The target is a lipoyl-binding domain-containing protein from Chloroflexota.

Target sequence: MRGKQYQITVEDEREKRLRAAAGGGVAEGGEFNLKAPMPGLVVAIPVSEGQEIKKGQVLIILESMKMQNELKSPKDGIAERIRVKAGESVEQKQALLSVK

Starting nanobody, numbered sequentially along the chain: QVQLVESGGGLVQAGGSLRLACIASGRTSSINAMAWFRQAPGKEREFVAAISWSDGSTYYGESVKGRFTISRDNAKNTVYLQMNRLKPEDTAVYFCAALVGMVLSVYRPIYYAFWGQGTQVTVSS

Predicted starting complex, target first:
Amino acid sequence: MRGKQYQITVEDEREKRLRAAAGGGVAEGGEFNLKAPMPGLVVAIPVSEGQEIKKGQVLIILESMKMQNELKSPKDGIAERIRVKAGESVEQKQALLSVK
Amino acid sequence: QVQLVESGGGLVQAGGSLRLACIASGRTSSINAMAWFRQAPGKEREFVAAISWSDGSTYYGESVKGRFTISRDNAKNTVYLQMNRLKPEDTAVYFCAALVGMVLSVYRPIYYAFWGQGTQVTVSS
Repeated sequence: MRGKQYQITVEDEREKRLRAAAGGGVAEGGEFNLKAPMPGLVVAIPVSEGQEIKKGQVLIILESMKMQNELKSPKDGIAERIRVKAGESVEQKQALLSVK
Repeated sequence: QVQLVESGGGLVQAGGSLRLACIASGRTSSINAMAWFRQAPGKEREFVAAISWSDGSTYYGESVKGRFTISRDNAKNTVYLQMNRLKPEDTAVYFCAALVGMVLSVYRPIYYAFWGQGTQVTVSS
């Protein structure tokens, strides 16, 4: 692994791009709708329907282009409408779950 | 969807041995690693052991290294945990877990897609 400082900088920028691509925006009323930022394999969904979510909490791990990407919530809320399962392939912009 | 069922738990005296099994069913062709985690009352879930399907590599937590052995059968649907020289501190619910996708980190529970319901291991002094 090359220096921690460089790796941290690269991951911060990647997270920004992932958040921008995955956002779907915060809807009226503060709801966040998570969409796949790129095509990929759903590796894990470490949250459950109805679970309380903290800002920054990992909602889905998506594998694409030989990288595993942690898709995180931009807000506190409740996980709802989980529409995918681990092991499933998804397409870009496919709705994955919501955080109210 | 993958289902995991653990078996082989029970009560054993310190110094004894147990063999746990985890049978995977469903879409098992997507599994790239399987692991055992354990959770004692009031404690966080602890990594015990993992085995990678891609290269057969095995991984062990420091507290069990040298005493526990993870293995799989040729059918690739069953993983075993041989637990030797058991201690009271090994008492816990043992969970089988399965990982899909690339095997990059075996130690973190959030990377495991599928989990069993757990099997109780109790080691009496």

All structures here are modeled, so every effect on binding is a prediction rather than a measurement.

Problem: What does isoleucine in place of Tyr111, in the binder's CDR3 loop, do to the starting design?

Solution: Predicted affinity falls sharply. The tyrosine rests against the target's Ile61 and Gln68 and hydrogen-bonds to its Glu70. Isoleucine is shorter and cannot make that bond, which may be why the variant has no reliable pose.

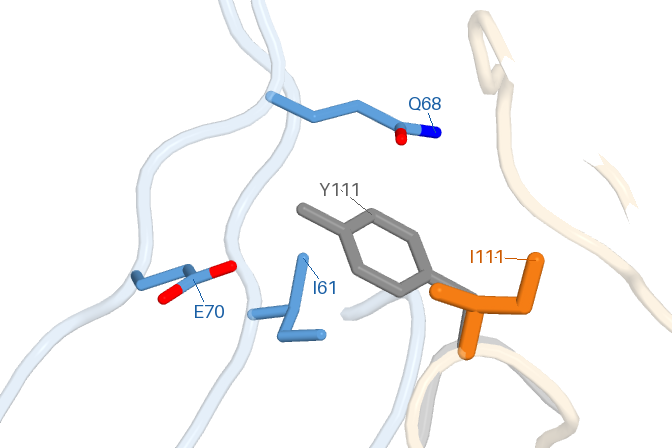
Isoleucine at 111 overlaid on the earlier pose near Ile61, Gln68 and Glu70, with the old side chain gray, the new one orange and target residues blue. Throughout, dashed lines are the polar contacts of just the one model drawn; some don't hold up in repeat predictions, and the text doesn't count them.

Problem: How does the binder fare with lysine in place of Val100, also in CDR3?

Solution: The edit is computed to be strongly unfavorable. Valine makes a nonpolar contact with the target's Val43, a spot that probably suits a long, charged side chain poorly. The model cannot place this variant with confidence.

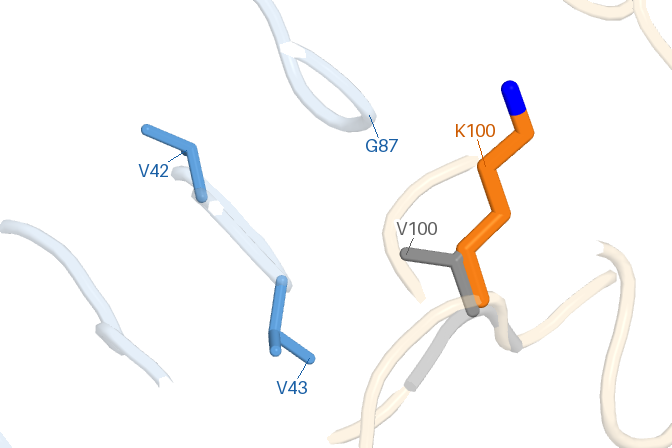
Lysine at 100 overlaid on the earlier pose, near target Val42, Val43 and Gly87.

Problem: What follows from tyrosine in place of the binder's CDR3 residue Arg108?

Solution: This variant is inferior by the score. Arginine forms a salt bridge with the target's Glu70, which neutral tyrosine cannot reproduce. The pose becomes uncertain, plausibly because that charge pair is gone.

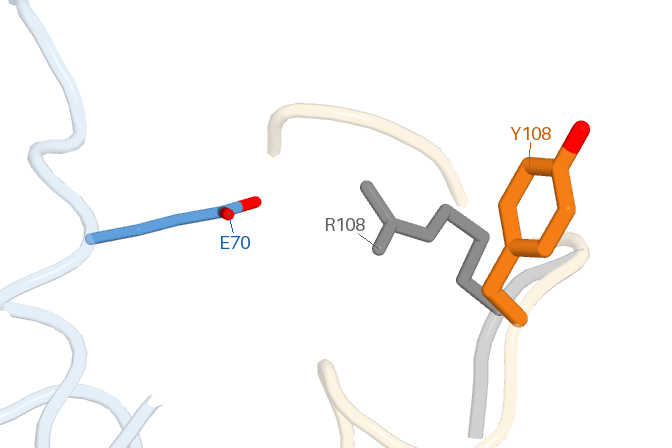
Tyrosine at 108 overlaid on the earlier pose, near target Glu70.

Problem: What if CDR3 carries phenylalanine in place of Gly101 and tyrosine in place of Phe114?

Solution: Together they are computed to be highly unfavorable. Gly101 grazes the target's Leu41, Glu63 and Gln68, where a ring may not fit, while Phe114 leans on the target's Ala86. No dependable pose emerges, and neither edit can be singled out.

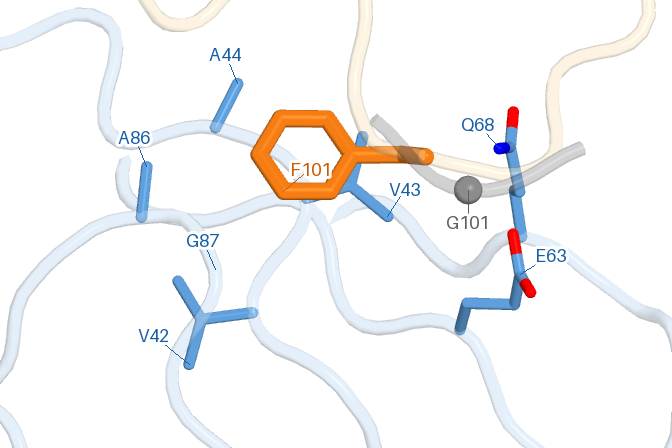
Phenylalanine at 101 overlaid on the earlier pose, near target Val43, Glu63 and Gln68.

Problem: What happens with leucine in place of both Val100 and Phe114 in the binder?

Solution: Predicted affinity falls steeply, and the binding geometry is unresolved. The original residues meet the target's Val43 and Ala86, respectively. Leucine keeps both positions nonpolar, so shape may matter at one or both.

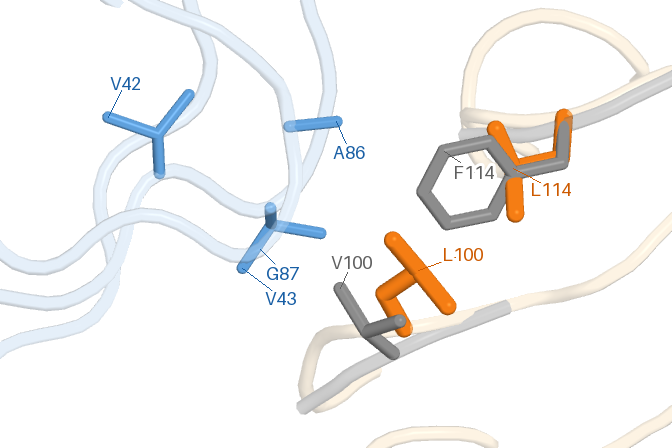
Leucines at 100 and 114 overlaid on the earlier pose, near target Val43 and Ala86.

Problem: What is the effect of phenylalanine in place of the binder's Tyr111?

Solution: The variant is far inferior by the score and cannot be positioned reliably. Only the hydroxyl is removed, which suggests that the hydrogen bond to the target's Glu70 matters alongside the ring's packing.

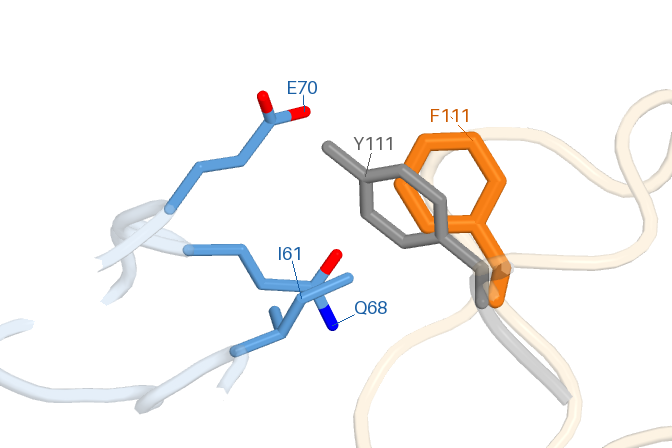
Phenylalanine at 111 overlaid on the earlier pose, near target Ile61, Gln68 and Glu70.

Problem: And isoleucine in place of Tyr112, the next residue in CDR3?

Solution: Predicted affinity falls a long way, with no trustworthy pose. Tyr112 only brushes the target's Ala44, too light a contact to explain the result.

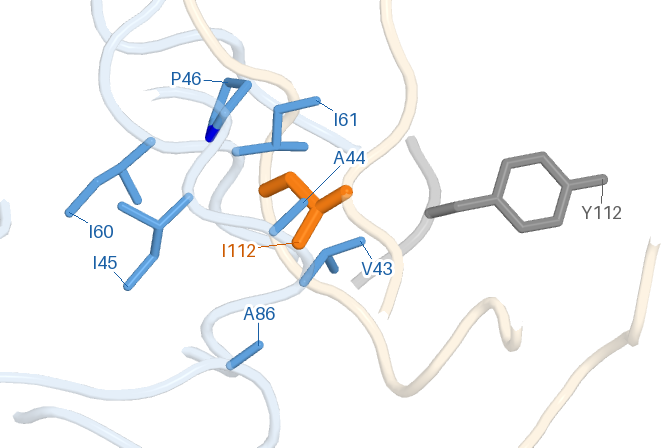
Isoleucine at 112 overlaid on the earlier pose, near target Val43, Ala44 and Pro46.

Problem: How does tyrosine in place of both Met102 and Leu104 in CDR3 compare?

Solution: The pair is computed to be very unfavorable. Met102 lies against the target's Glu63, Lys66 and Met67, and its backbone hydrogen-bonds to Glu63 and Gln68. Leu104 also contacts the target's Gln68. The new pose is uncertain, and either ring might crowd this stretch.

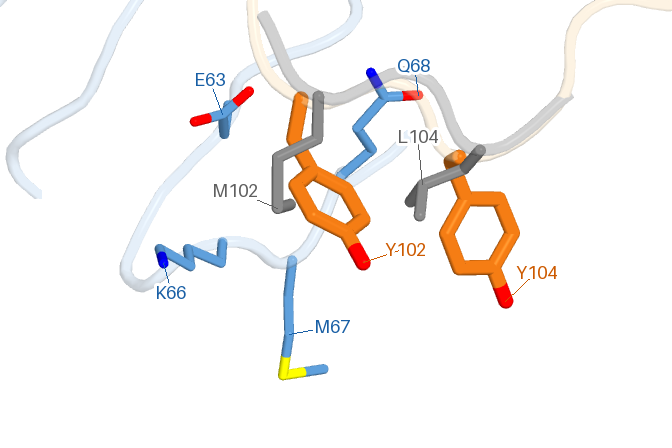
Tyrosines at 102 and 104, with target Glu63, Lys66, Met67 and Gln68.

Problem: What comes of arginine in place of Met102 with asparagine in place of Ser105, both in CDR3?

Solution: Predicted affinity rises, and this variant replaces the starting sequence as the working design. Arg102 keeps the backbone hydrogen bonds to the target's Glu63 and Gln68 and the packing against Glu63 and Lys66, but loses Met67. Binder position 105 has no stable contact before or after. Positive charge near Glu63 might help, though no salt bridge appears. The contacts leave the gain unexplained, and the credit goes to the pair.

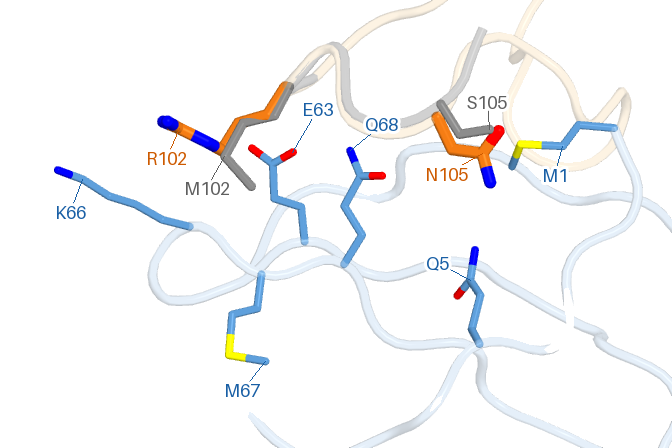
Arginine at 102 and asparagine at 105, with target Glu63, Lys66, Met67 and Gln68.

Problem: How does the working design respond to arginine in place of Tyr107 and phenylalanine in place of Tyr111, both in CDR3?

Solution: It becomes far inferior by the score. Neither residue at 107 holds a lasting contact with the target. Phe111 still sits against the target's Ile61 and Gln68 but lacks the hydrogen bond to Glu70, a likely contributor to the loss.

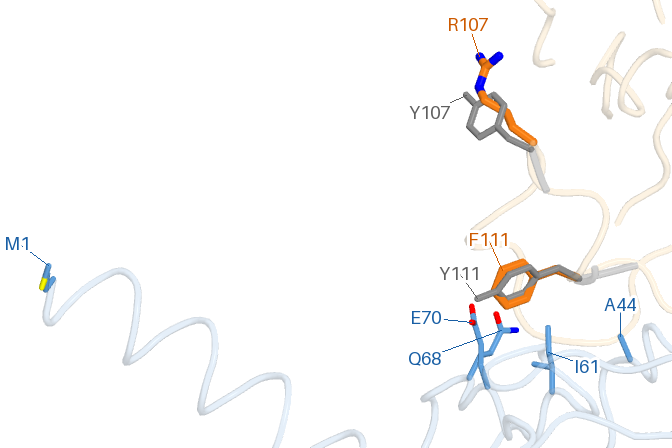
Arginine at 107 and phenylalanine at 111, with target Ile61, Gln68 and Glu70.

Problem: What does phenylalanine in place of Tyr111 do alone in the working design?

Solution: It is computed to be strongly unfavorable, and the pose is unreliable. This edit suffices for a large loss without Arg107, again pointing to the hydroxyl's bond with the target's Glu70.

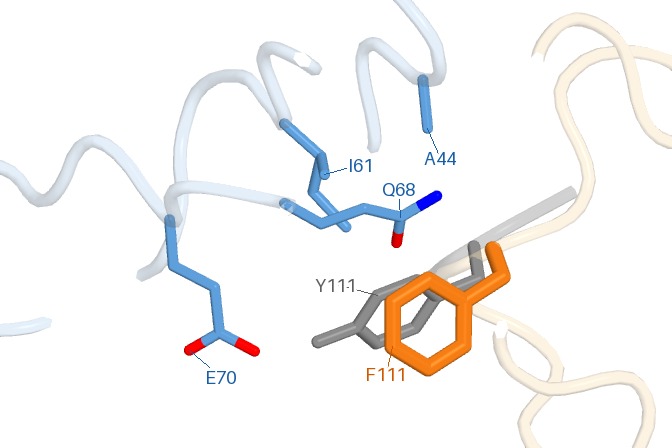
Phenylalanine at 111, with target Ile61, Gln68 and Glu70.

Problem: What about glutamine in place of Tyr111 with leucine in place of Ala113, in CDR3?

Solution: Predicted affinity falls markedly, and no convincing pose is found. Glutamine can donate hydrogen bonds but lacks the ring that meets the target's Ile61 and Gln68. Ala113 lightly touches the target's Val43, Ala44 and Ala86, where leucine may be too bulky. Either edit could be responsible.

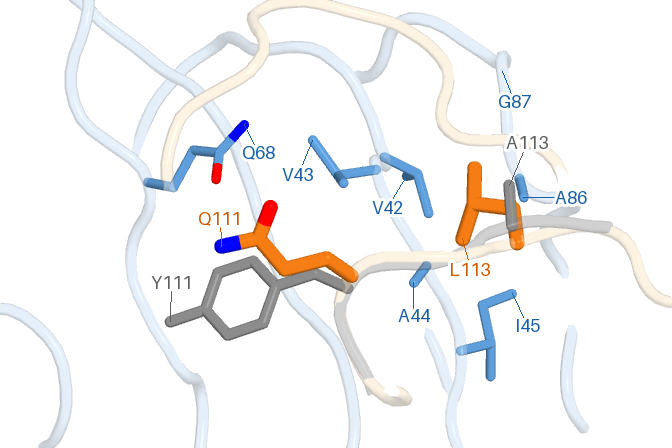
Glutamine at 111 and leucine at 113 overlaid on the earlier pose, near target Val43, Ala44, Gln68 and Ala86.

Problem: How does isoleucine in place of Tyr111 fare in the working design?

Solution: The variant is inferior by the score. Ile111 merely skims the target's Val43, Ala44, Ile61 and Gln68, with no bond to Glu70. The binder's Leu104 also loses its contact with Gln68, so the tyrosine may help seat other parts of the loop.

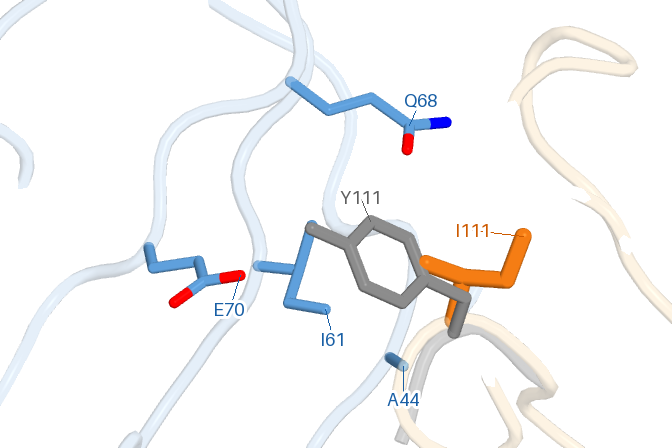
Isoleucine at 111, with target Ala44, Ile61, Gln68 and Glu70.

Problem: What results from serine in place of the binder's Tyr112?

Solution: Predicted affinity falls sharply, and the binder's placement is in doubt. Tyrosine's faint contact with the target's Ala44 again offers little explanation. Since nonpolar isoleucine and polar serine both fare badly, the ring may support the loop's shape.

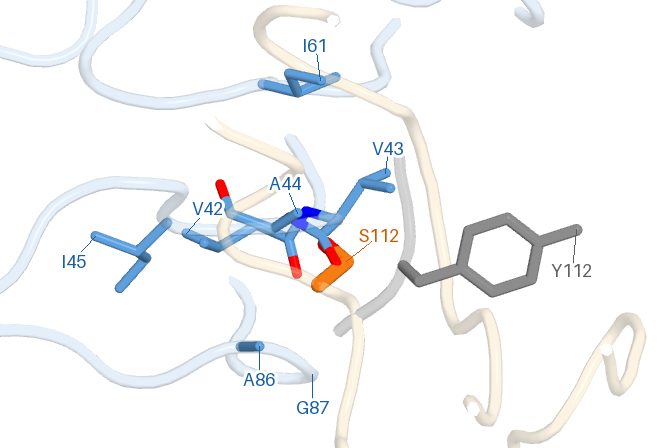
Serine at 112 overlaid on the earlier pose, near target Val43, Ala44 and Ile61.

Problem: What if the binder has tyrosine in place of both Arg27, in CDR1, and Arg108?

Solution: The combination is computed to be highly unfavorable and yields no secure pose. Arg27 has no consistent target contact, while replacing Arg108 removes the salt bridge to the target's Glu70. That fits the earlier loss at 108, though the edit at 27 may also contribute.

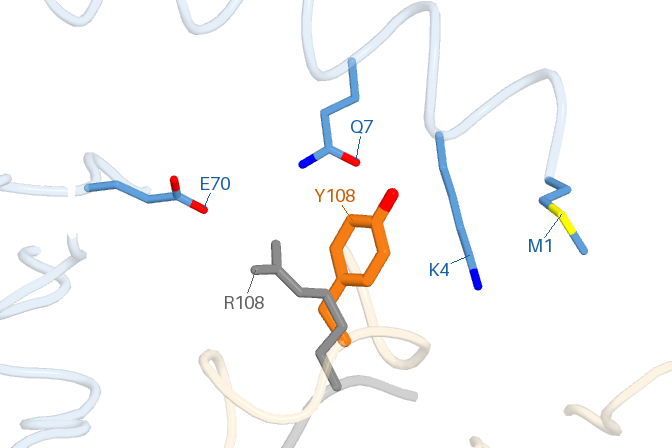
Tyrosine at 108, with target Glu70.

Problem: How does serine in place of the binder's Ala113 compare?

Solution: Predicted affinity falls. Alanine's light contacts with the target's Val43, Ala44 and Ala86 give way to a hydrogen bond with the backbone of Val43. That bond may not repay the cost of taking a hydroxyl out of water in nonpolar surroundings.

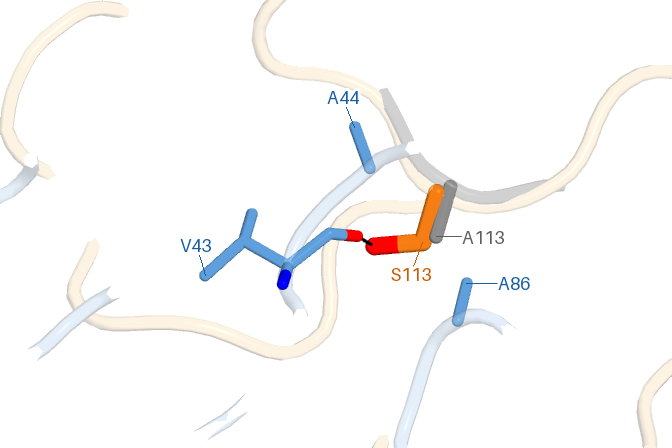
Serine at 113, with target Val43, Ala44 and Ala86.

Problem: What does leucine in place of Ile110, in CDR3, do?

Solution: The edit is computed to be favorable and joins the working design. Both side chains nestle against the target's Pro46, Val58 and Ile61. Elsewhere, the binder's Asn105 gains a hydrogen bond to the target's Gln68, and Tyr111 now packs against Glu70 too. Leucine's different branching may let the loop settle more closely.

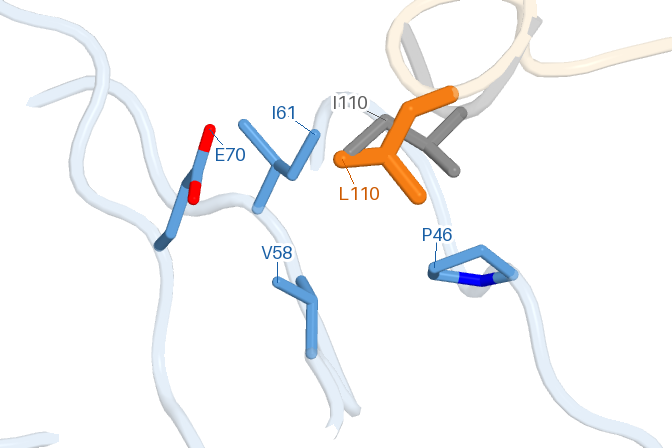
Leucine at 110, with target Pro46, Val58, Ile61 and Glu70.

The best design overall carries Arg102, Asn105 and Leu110. It is far superior to the start by the score, and its modeled interface is confident.

Final sequence: QVQLVESGGGLVQAGGSLRLACIASGRTSSINAMAWFRQAPGKEREFVAAISWSDGSTYYGESVKGRFTISRDNAKNTVYLQMNRLKPEDTAVYFCAALVGRVLNVYRPLYYAFWGQGTQVTVSS

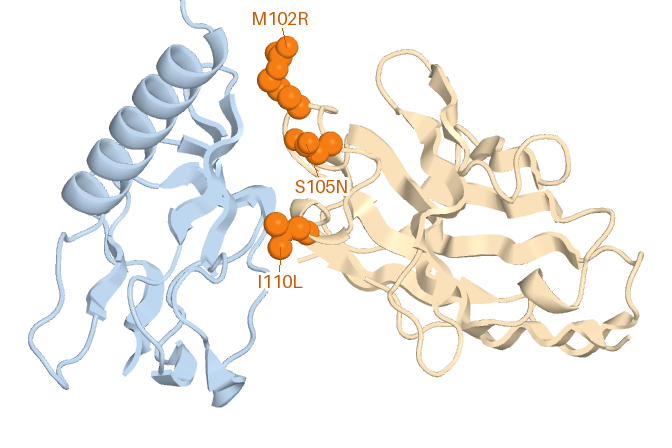
The final complex, with the target pale blue, the binder pale orange and side chains that differ from the start as orange spheres.

For this target, the predictions favor an interface carried by CDR3. The target's Glu70 is best met by a positive charge from Arg108 and a hydroxyl from Tyr111, whose ring covers the target's Ile61 and Gln68. Nonpolar binder residues suit the nonpolar surface: Val100 against Val43, Leu110 against Pro46, Val58 and Ile61, and Phe114 against Ala86. Along the target's Glu63 and Gln68, the favored arrangement has backbone hydrogen bonds from Arg102, packing from Leu104 and a hydrogen bond from Asn105.

The predictions argue against replacing the binder's Tyr111 or Tyr112, or putting tyrosine at 108, lysine at 100 or serine at 113. Rings at 101, 102 and 104 and leucine at 113 also look risky, though these appear only in paired edits.